Changes to a minibinder against the molybdopterin synthase catalytic subunit

The target is the catalytic subunit of molybdopterin synthase from Alphaproteobacteria, possibly a single domain of it: METRLTTETIDAAAELDRFTKAVPGAGAVVSFTGIVRGGNGVTALELDHYPGMTEASIESLARETGSRFGISSLLAVHRAGHIPAGETVVFVAAAAEHRRAAFQAADCLMDRLKTDAVFWKREITAGGGARRIEPHDKDHEDQRRWMEDDGGHR

The starting design is an 87-residue minibinder: SEKKKLKKEIKSLLKQLKKYSGNRKVTFEKNGDRTLTRNLSKVSEEMKEKFKRKMAEVDDEDDEDVIFFLKKLVKGLKKFLKLVENQ

Modelled complex:
Amino acid sequence: METRLTTETIDAAAELDRFTKAVPGAGAVVSFTGIVRGGNGVTALELDHYPGMTEASIESLARETGSRFGISSLLAVHRAGHIPAGETVVFVAAAAEHRRAAFQAADCLMDRLKTDAVFWKREITAGGGARRIEPHDKDHEDQRRWMEDDGGHR
Amino acid sequence: SEKKKLKKEIKSLLKQLKKYSGNRKVTFEKNGDRTLTRNLSKVSEEMKEKFKRKMAEVDDEDDEDVIFFLKKLVKGLKKFLKLVENQ
Repeated sequence: METRLTTETIDAAAELDRFTKAVPGAGAVVSFTGIVRGGNGVTALELDHYPGMTEASIESLARETGSRFGISSLLAVHRAGHIPAGETVVFVAAAAEHRRAAFQAADCLMDRLKTDAVFWKREITAGGGARRIEPHDKDHEDQRRWMEDDGGHR
Repeated sequence: SEKKKLKKEIKSLLKQLKKYSGNRKVTFEKNGDRTLTRNLSKVSEEMKEKFKRKMAEVDDEDDEDVIFFLKKLVKGLKKFLKLVENQ
């Protein structure tokens, strides 16, 4: 189980290679690379965080996800600060004996990071202006999906 | 208002965090195997000052973006307090 918060560029290919080599007995590795989208005047994402607490929240989310799906091989690398459009904002990887647990863990961890990781978000426009925090209805819906499935028998 | 209630809860949680302050340190994982140890008193002060600054930037009482952030912050502070209490 590894979580990191960095202001440096995330090299997702290198992270995947390092993670895969650390889990040689795994039957499946699933990863997700989150990329800052440009468009609608957006040129960058600014993520401000609470030192100590934001790292602890990411670590807590990863531990909870690992416990839920019975896996201990999880990686979450999250970027903070100024992140240009096209660059990686988050990399998540999960390893398990079978693919379903790896898929579910990676998917769940990403949904929970998007909704529960403590960041103050601003979108930067071409003129250098900043926009305030914007909630996304999808982020709320994705989080509810995992909460509703908590009691499922499938 | 919901924003007003959330702000009061955050101030209360930050006051609880300050109660543990002194020169105590909090340790958490950073950069893989490396751990970060911070003076809890400084962490608490930085959080309080950052919160004040961010709230001064917002005026809309029913701004859903701000309410969503405040809910995240409440959850994060509660988890952080548990971490601090268990160290």

The site centers on two stretches of the target. One runs from D48 through a loop containing Y50 and P51 into a helix bearing M53 and A56. The other runs from R112 through a loop to the strand residues W120 and K121. The binder meets them mainly with its first strand and its second and third helices. All complexes described here are models, and all binding outcomes are predictions drawn from them rather than measurements. Each trial alters the incumbent, the best design so far, and is compared with it.

Trial 1 combines F69->I and F80->D in the third helix. Binder F69 rests against target Y50, F119 and W120, and binder F80 against target G52, M53 and A56. Predicted affinity falls sharply, and both changes are dropped. The model cannot place the variant reliably. A charge on the nonpolar patch around target M53 is a plausible cause, but the two effects cannot be separated.

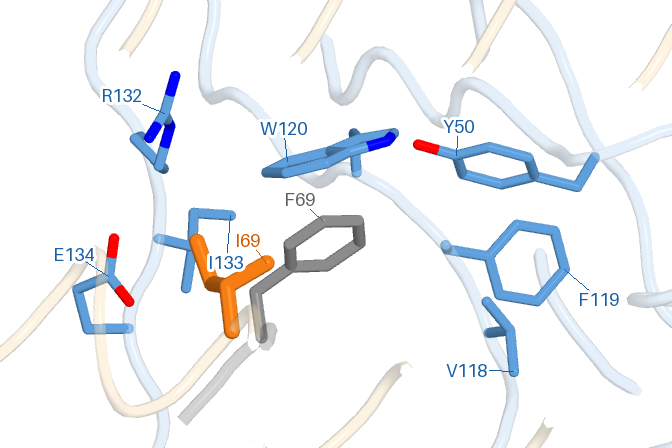
Binder F69->I near target Y50, F119 and W120, with the old side chain gray, the new one orange and target residues blue, as in all close-ups. Here and below, any dashes link polar atoms that lie close in one sampled model; the text counts only contacts that most of the models share.

Trial 2 pairs R38->H in the second strand with F68->W in the third helix. Binder R38 grazes target P51, while binder F68 contacts target P135 and H140. The modeled interaction keeps about the same strength, so the incumbent stays. The histidine meets target G52, and the tryptophan retains only P135, suggesting that the larger ring finds no additional surface to cover.

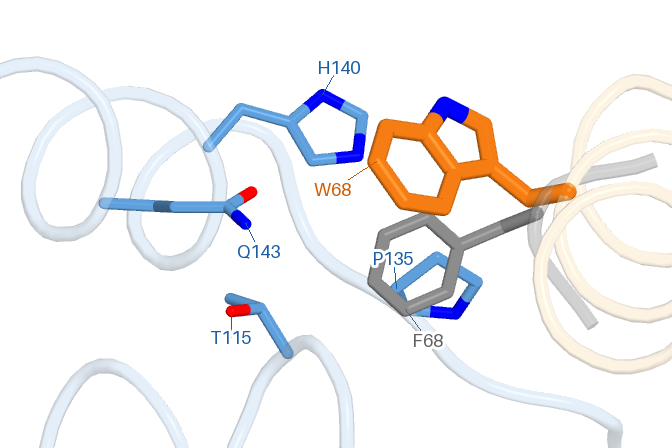
Binder F68->W near target T115, P135 and H140.

Trial 3 makes F28->S in the first strand and K50->L in the second helix. Binder F28 touches target G52 and E55. Binder K50 lies along target Y50, forms a salt bridge with D48 and hydrogen-bonds to the H49 backbone. The pair seems to do little to predicted binding and is not kept. The serine touches target P51, and the leucine holds only Y50. The lysine's polar bonds may be dispensable, although the serine could mask their loss.

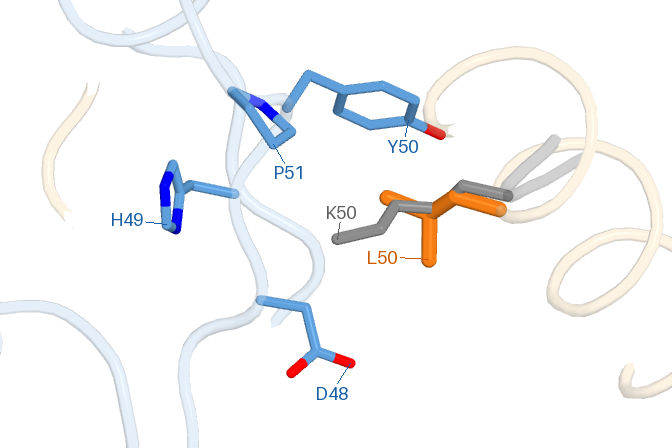
Binder K50->L near target D48, H49 and Y50.

Trial 4 joins D65->A to F80->D, both in the third helix. Binder D65 contacts target P135 and hydrogen-bonds to the E134 backbone, and binder F80 covers the patch around target M53. Computed affinity drops steeply, and the variant is discarded. Again no dependable complex emerges. The aspartate shared with trial 1 is the likely culprit, since burying a carboxylate is costly, but it is never tested alone.

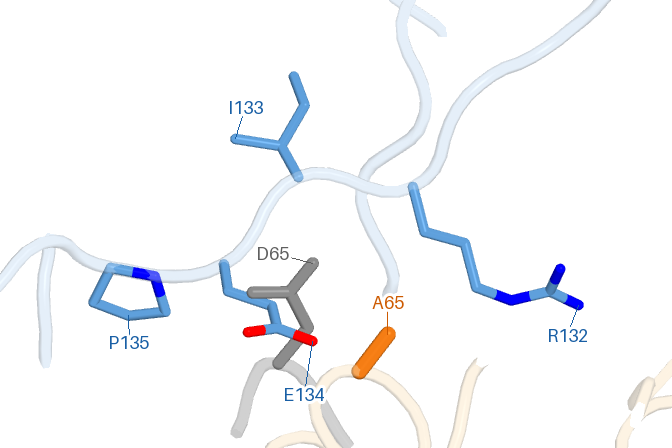
Binder D65->A near target R132, E134 and P135.

Trial 5 introduces M47->Y in the second helix, where the methionine touches target Y50 and M53. The predicted interaction gains strength, and this variant becomes the incumbent. The tyrosine keeps both contacts, adds target P51 and hydrogen-bonds to the backbone of P51 and M53. It probably suits this loop because its ring covers nonpolar surface while its hydroxyl reaches main-chain groups.

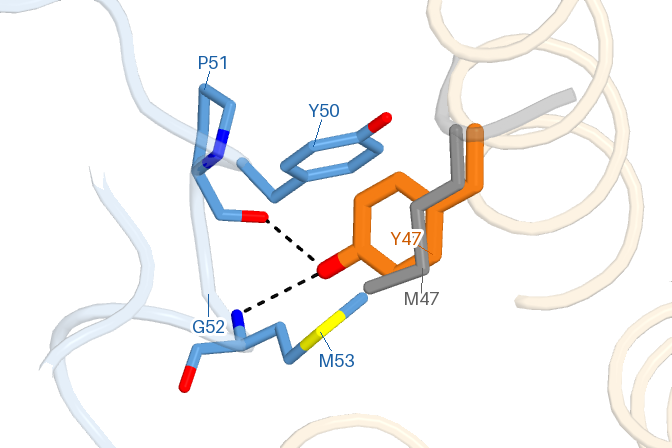
Binder M47->Y near target Y50, P51 and M53.

Trial 6 tests F51->I in the second helix, where the phenylalanine only brushes target Y50. The change seems to hurt predicted binding and is set aside. The isoleucine makes fuller contact with target Y50, while binder Y47 loses target P51 and binder K50 loses its packing against target H49. These mixed shifts do not clearly explain the result, though the phenylalanine may help support the binder's own fold.

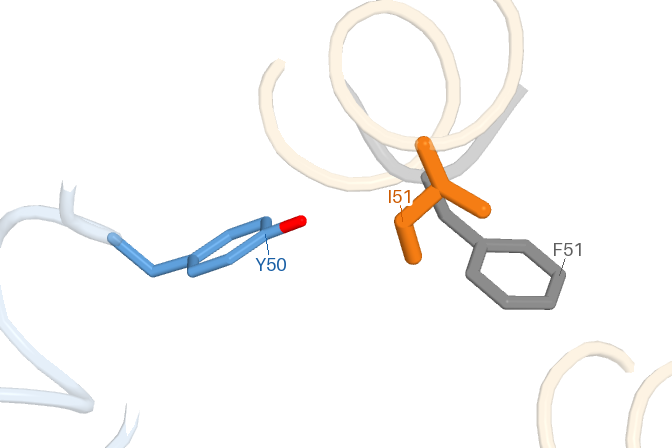
Binder F51->I beside target Y50.

Trial 7 makes K79->F in the third helix. The lysine hydrogen-bonds to target S60 and forms a salt bridge with E64, but also sits near the positive R112. Predicted affinity stays level, and the lysine remains. The phenylalanine lies against target A56, S57 and S60, so new packing and relief of repulsion may roughly offset the lost polar bonds.

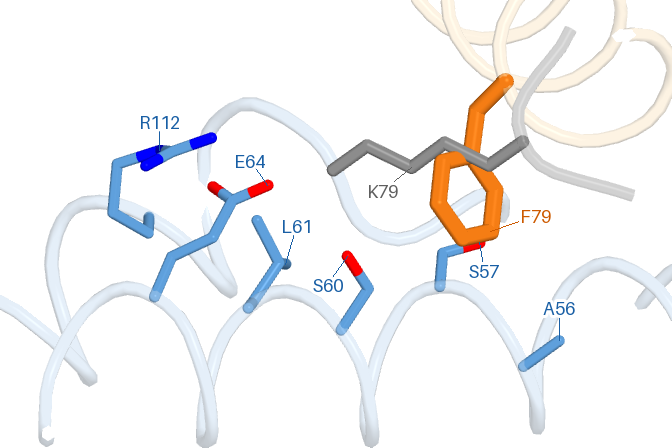
Binder K79->F near target A56, S60, E64 and R112.

Trial 8 combines V58->I, in a loop, with L73->E, in the third helix. Binder V58 touches target W120, and binder L73 sits against target Y50 and M53. The modeled interaction loses much of its strength, and neither change is retained. The variant's position on the target is uncertain. A glutamate on a nonpolar surface looks more disruptive than the conservative isoleucine, but the trial does not isolate it.

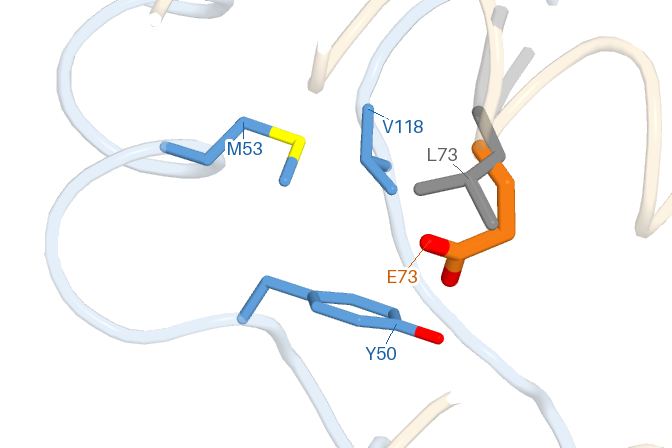
Binder L73->E, overlaid on the earlier design's pose, near target Y50, M53 and V118.

Trial 9 tests K54->R in the second helix. The lysine forms a salt bridge with target D48 and lies against W120, with R122 nearby. The change appears neutral in the prediction, leaving the incumbent in place. Arginine preserves both the salt bridge and the tryptophan contact, which suggests that either long, positive side chain can serve.

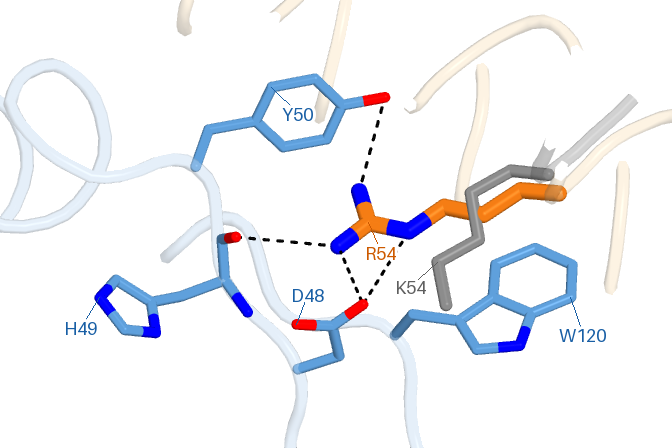
Binder K54->R near target D48 and W120.

Trial 10 pairs F69->Q with L81->I in the third helix. Binder F69 now contacts target Y50 and W120, whereas binder L81 has no consistent partner on the target. Computed affinity holds about steady, and the pair is not adopted. The isoleucine likewise stays out of contact. The glutamine gives up target Y50, keeps W120 and hydrogen-bonds to the K121 backbone, apparently an even exchange.

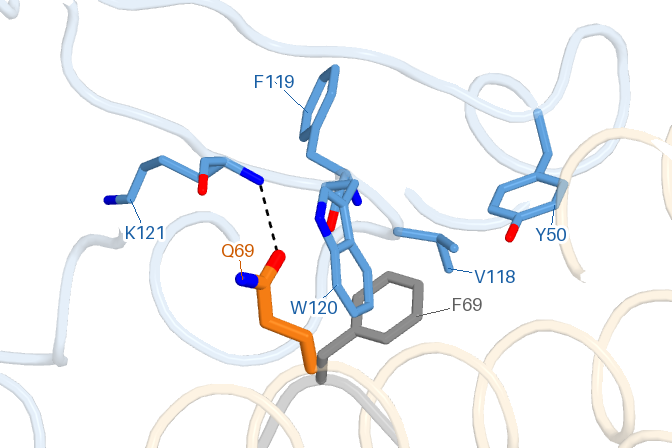
Binder F69->Q near target Y50, W120 and K121.

Trial 11 makes F69->N alone, replacing the same ring beside target Y50 and W120. The predicted interaction strengthens, giving a new incumbent that also carries Y47. The asparagine touches target W120 and hydrogen-bonds to the K121 backbone. The binder shifts, and its D65 gains a hydrogen bond to the backbone of target I133. Because glutamine also reaches K121, that bond alone cannot explain the gain; the shorter amide may allow a closer fit.

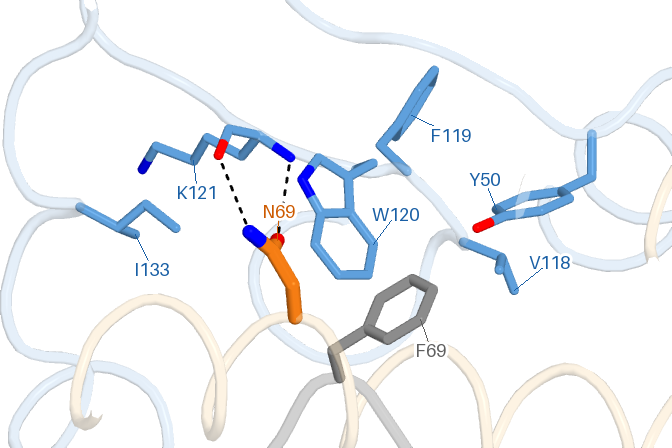
Binder F69->N near target Y50, W120 and K121.

Trial 12 introduces K30->A in the first strand, where the lysine makes only glancing contact with target L5. The change seems to have no clear effect on predicted binding and is left out. The alanine meets target E55, and binder N31 gains a hydrogen bond to the target L5 backbone, while binder K50 loses its bond to target H49. These and other gains and losses may cancel.

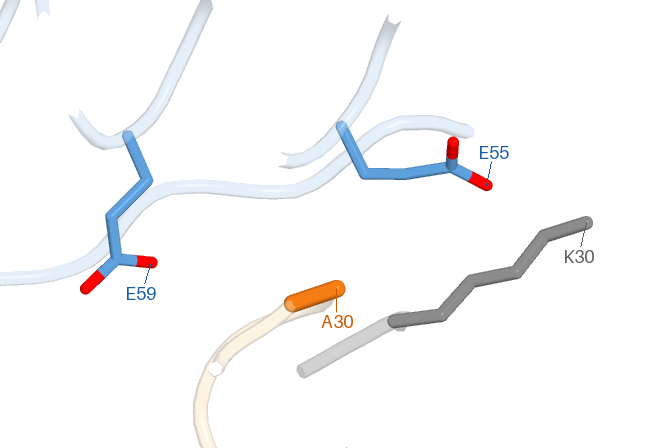
Binder K30->A near target E55 and E59, with the earlier binder overlaid on the new pose.

Trial 13 combines K54->F with L73->I. Binder K54 engages target D48 and W120, and binder L73 touches target Y50. Predicted affinity falls a long way, so the incumbent stands. The binder shifts, both new side chains contact target W120, and the phenylalanine also reaches I133. Loss of the salt bridge to target D48 may be responsible, though the isoleucine could contribute.

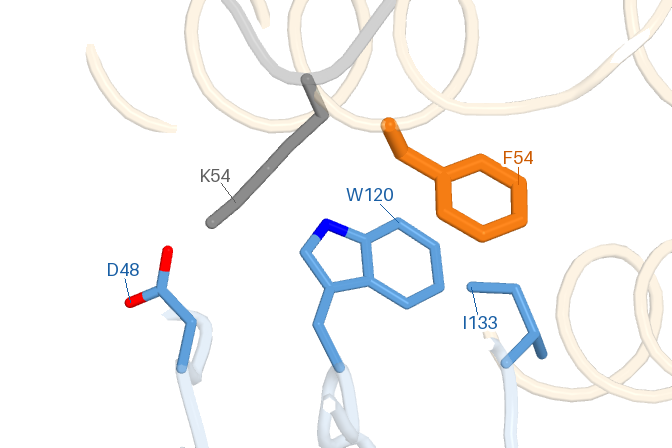
Binder K54->F near target D48, W120 and I133.

Trial 14 makes K54->L alone, at the same position between target D48 and W120. The modeled interaction is far weaker, and the change is dropped. The binder adopts a different pose, in which the leucine has no lasting target contact. With arginine tolerated and both nonpolar replacements appearing in much weaker designs, a positive charge here probably anchors the binder to target D48.

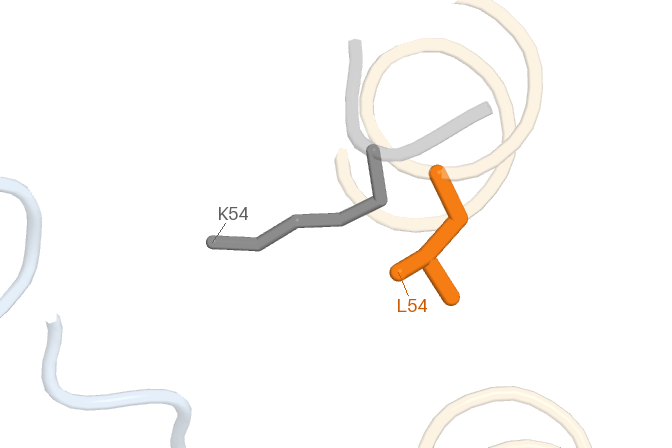
Binder K54->L, with the earlier binder overlaid on the new pose and no target residues drawn.

Trial 15 makes E29->P and K30->T in the first strand, where the original residues lightly touch target E55 and L5, respectively. The pair seems to help predicted binding, and both changes are carried forward. The binder shifts, the proline settles against target A56 and E59, and the threonine makes no regular contact. Binder N31 hydrogen-bonds to the target L5 backbone, as it does in trial 12 without net benefit. Exchanging a negative charge for a compact ring beside an acidic helix may explain the gain, but neither change is tested alone.

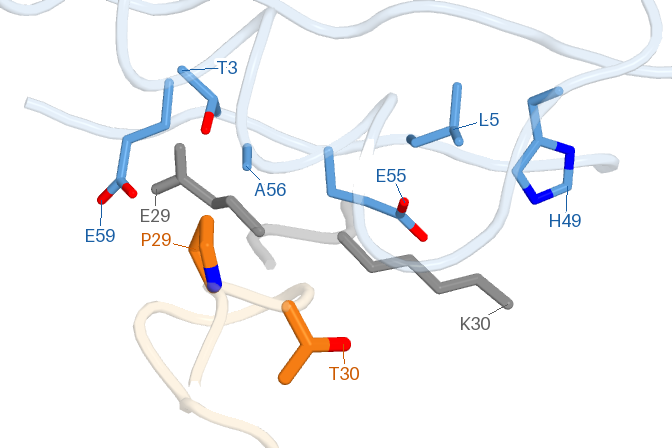
Binder E29->P and K30->T near target L5, E55, A56 and E59.

The best design overall carries E29->P, K30->T, M47->Y and F69->N. It is predicted to bind far more strongly than the starting design, with a confidently modeled interface.

Its sequence is: SEKKKLKKEIKSLLKQLKKYSGNRKVTFPTNGDRTLTRNLSKVSEEYKEKFKRKMAEVDDEDDEDVIFNLKKLVKGLKKFLKLVENQ

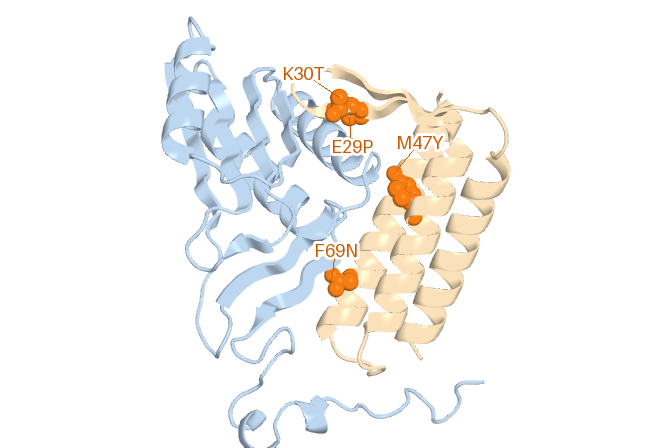
The final complex, with the target pale blue, the binder pale orange and side chains that differ from the start shown as orange spheres.

The predictions favor a binder that combines nonpolar packing with hydrogen bonds to the target's backbone. They favor tyrosine at binder position 47 for the target loop from Y50 to M53, asparagine at 69 for target W120 and K121, and lysine or arginine at 54 for target D48 and W120. Proline at 29 and threonine at 30 are favored as a pair, with the proline facing target A56 and E59. Binder L73 and F80 cover target Y50 and M53 and appear best left nonpolar, while binder positions 28, 38, 50, 68 and 79 tolerate the substitutions tried. The predictions argue against nonpolar residues at 54, isoleucine in place of binder F51 and, on the evidence of paired changes only, acidic residues at 73 or 80.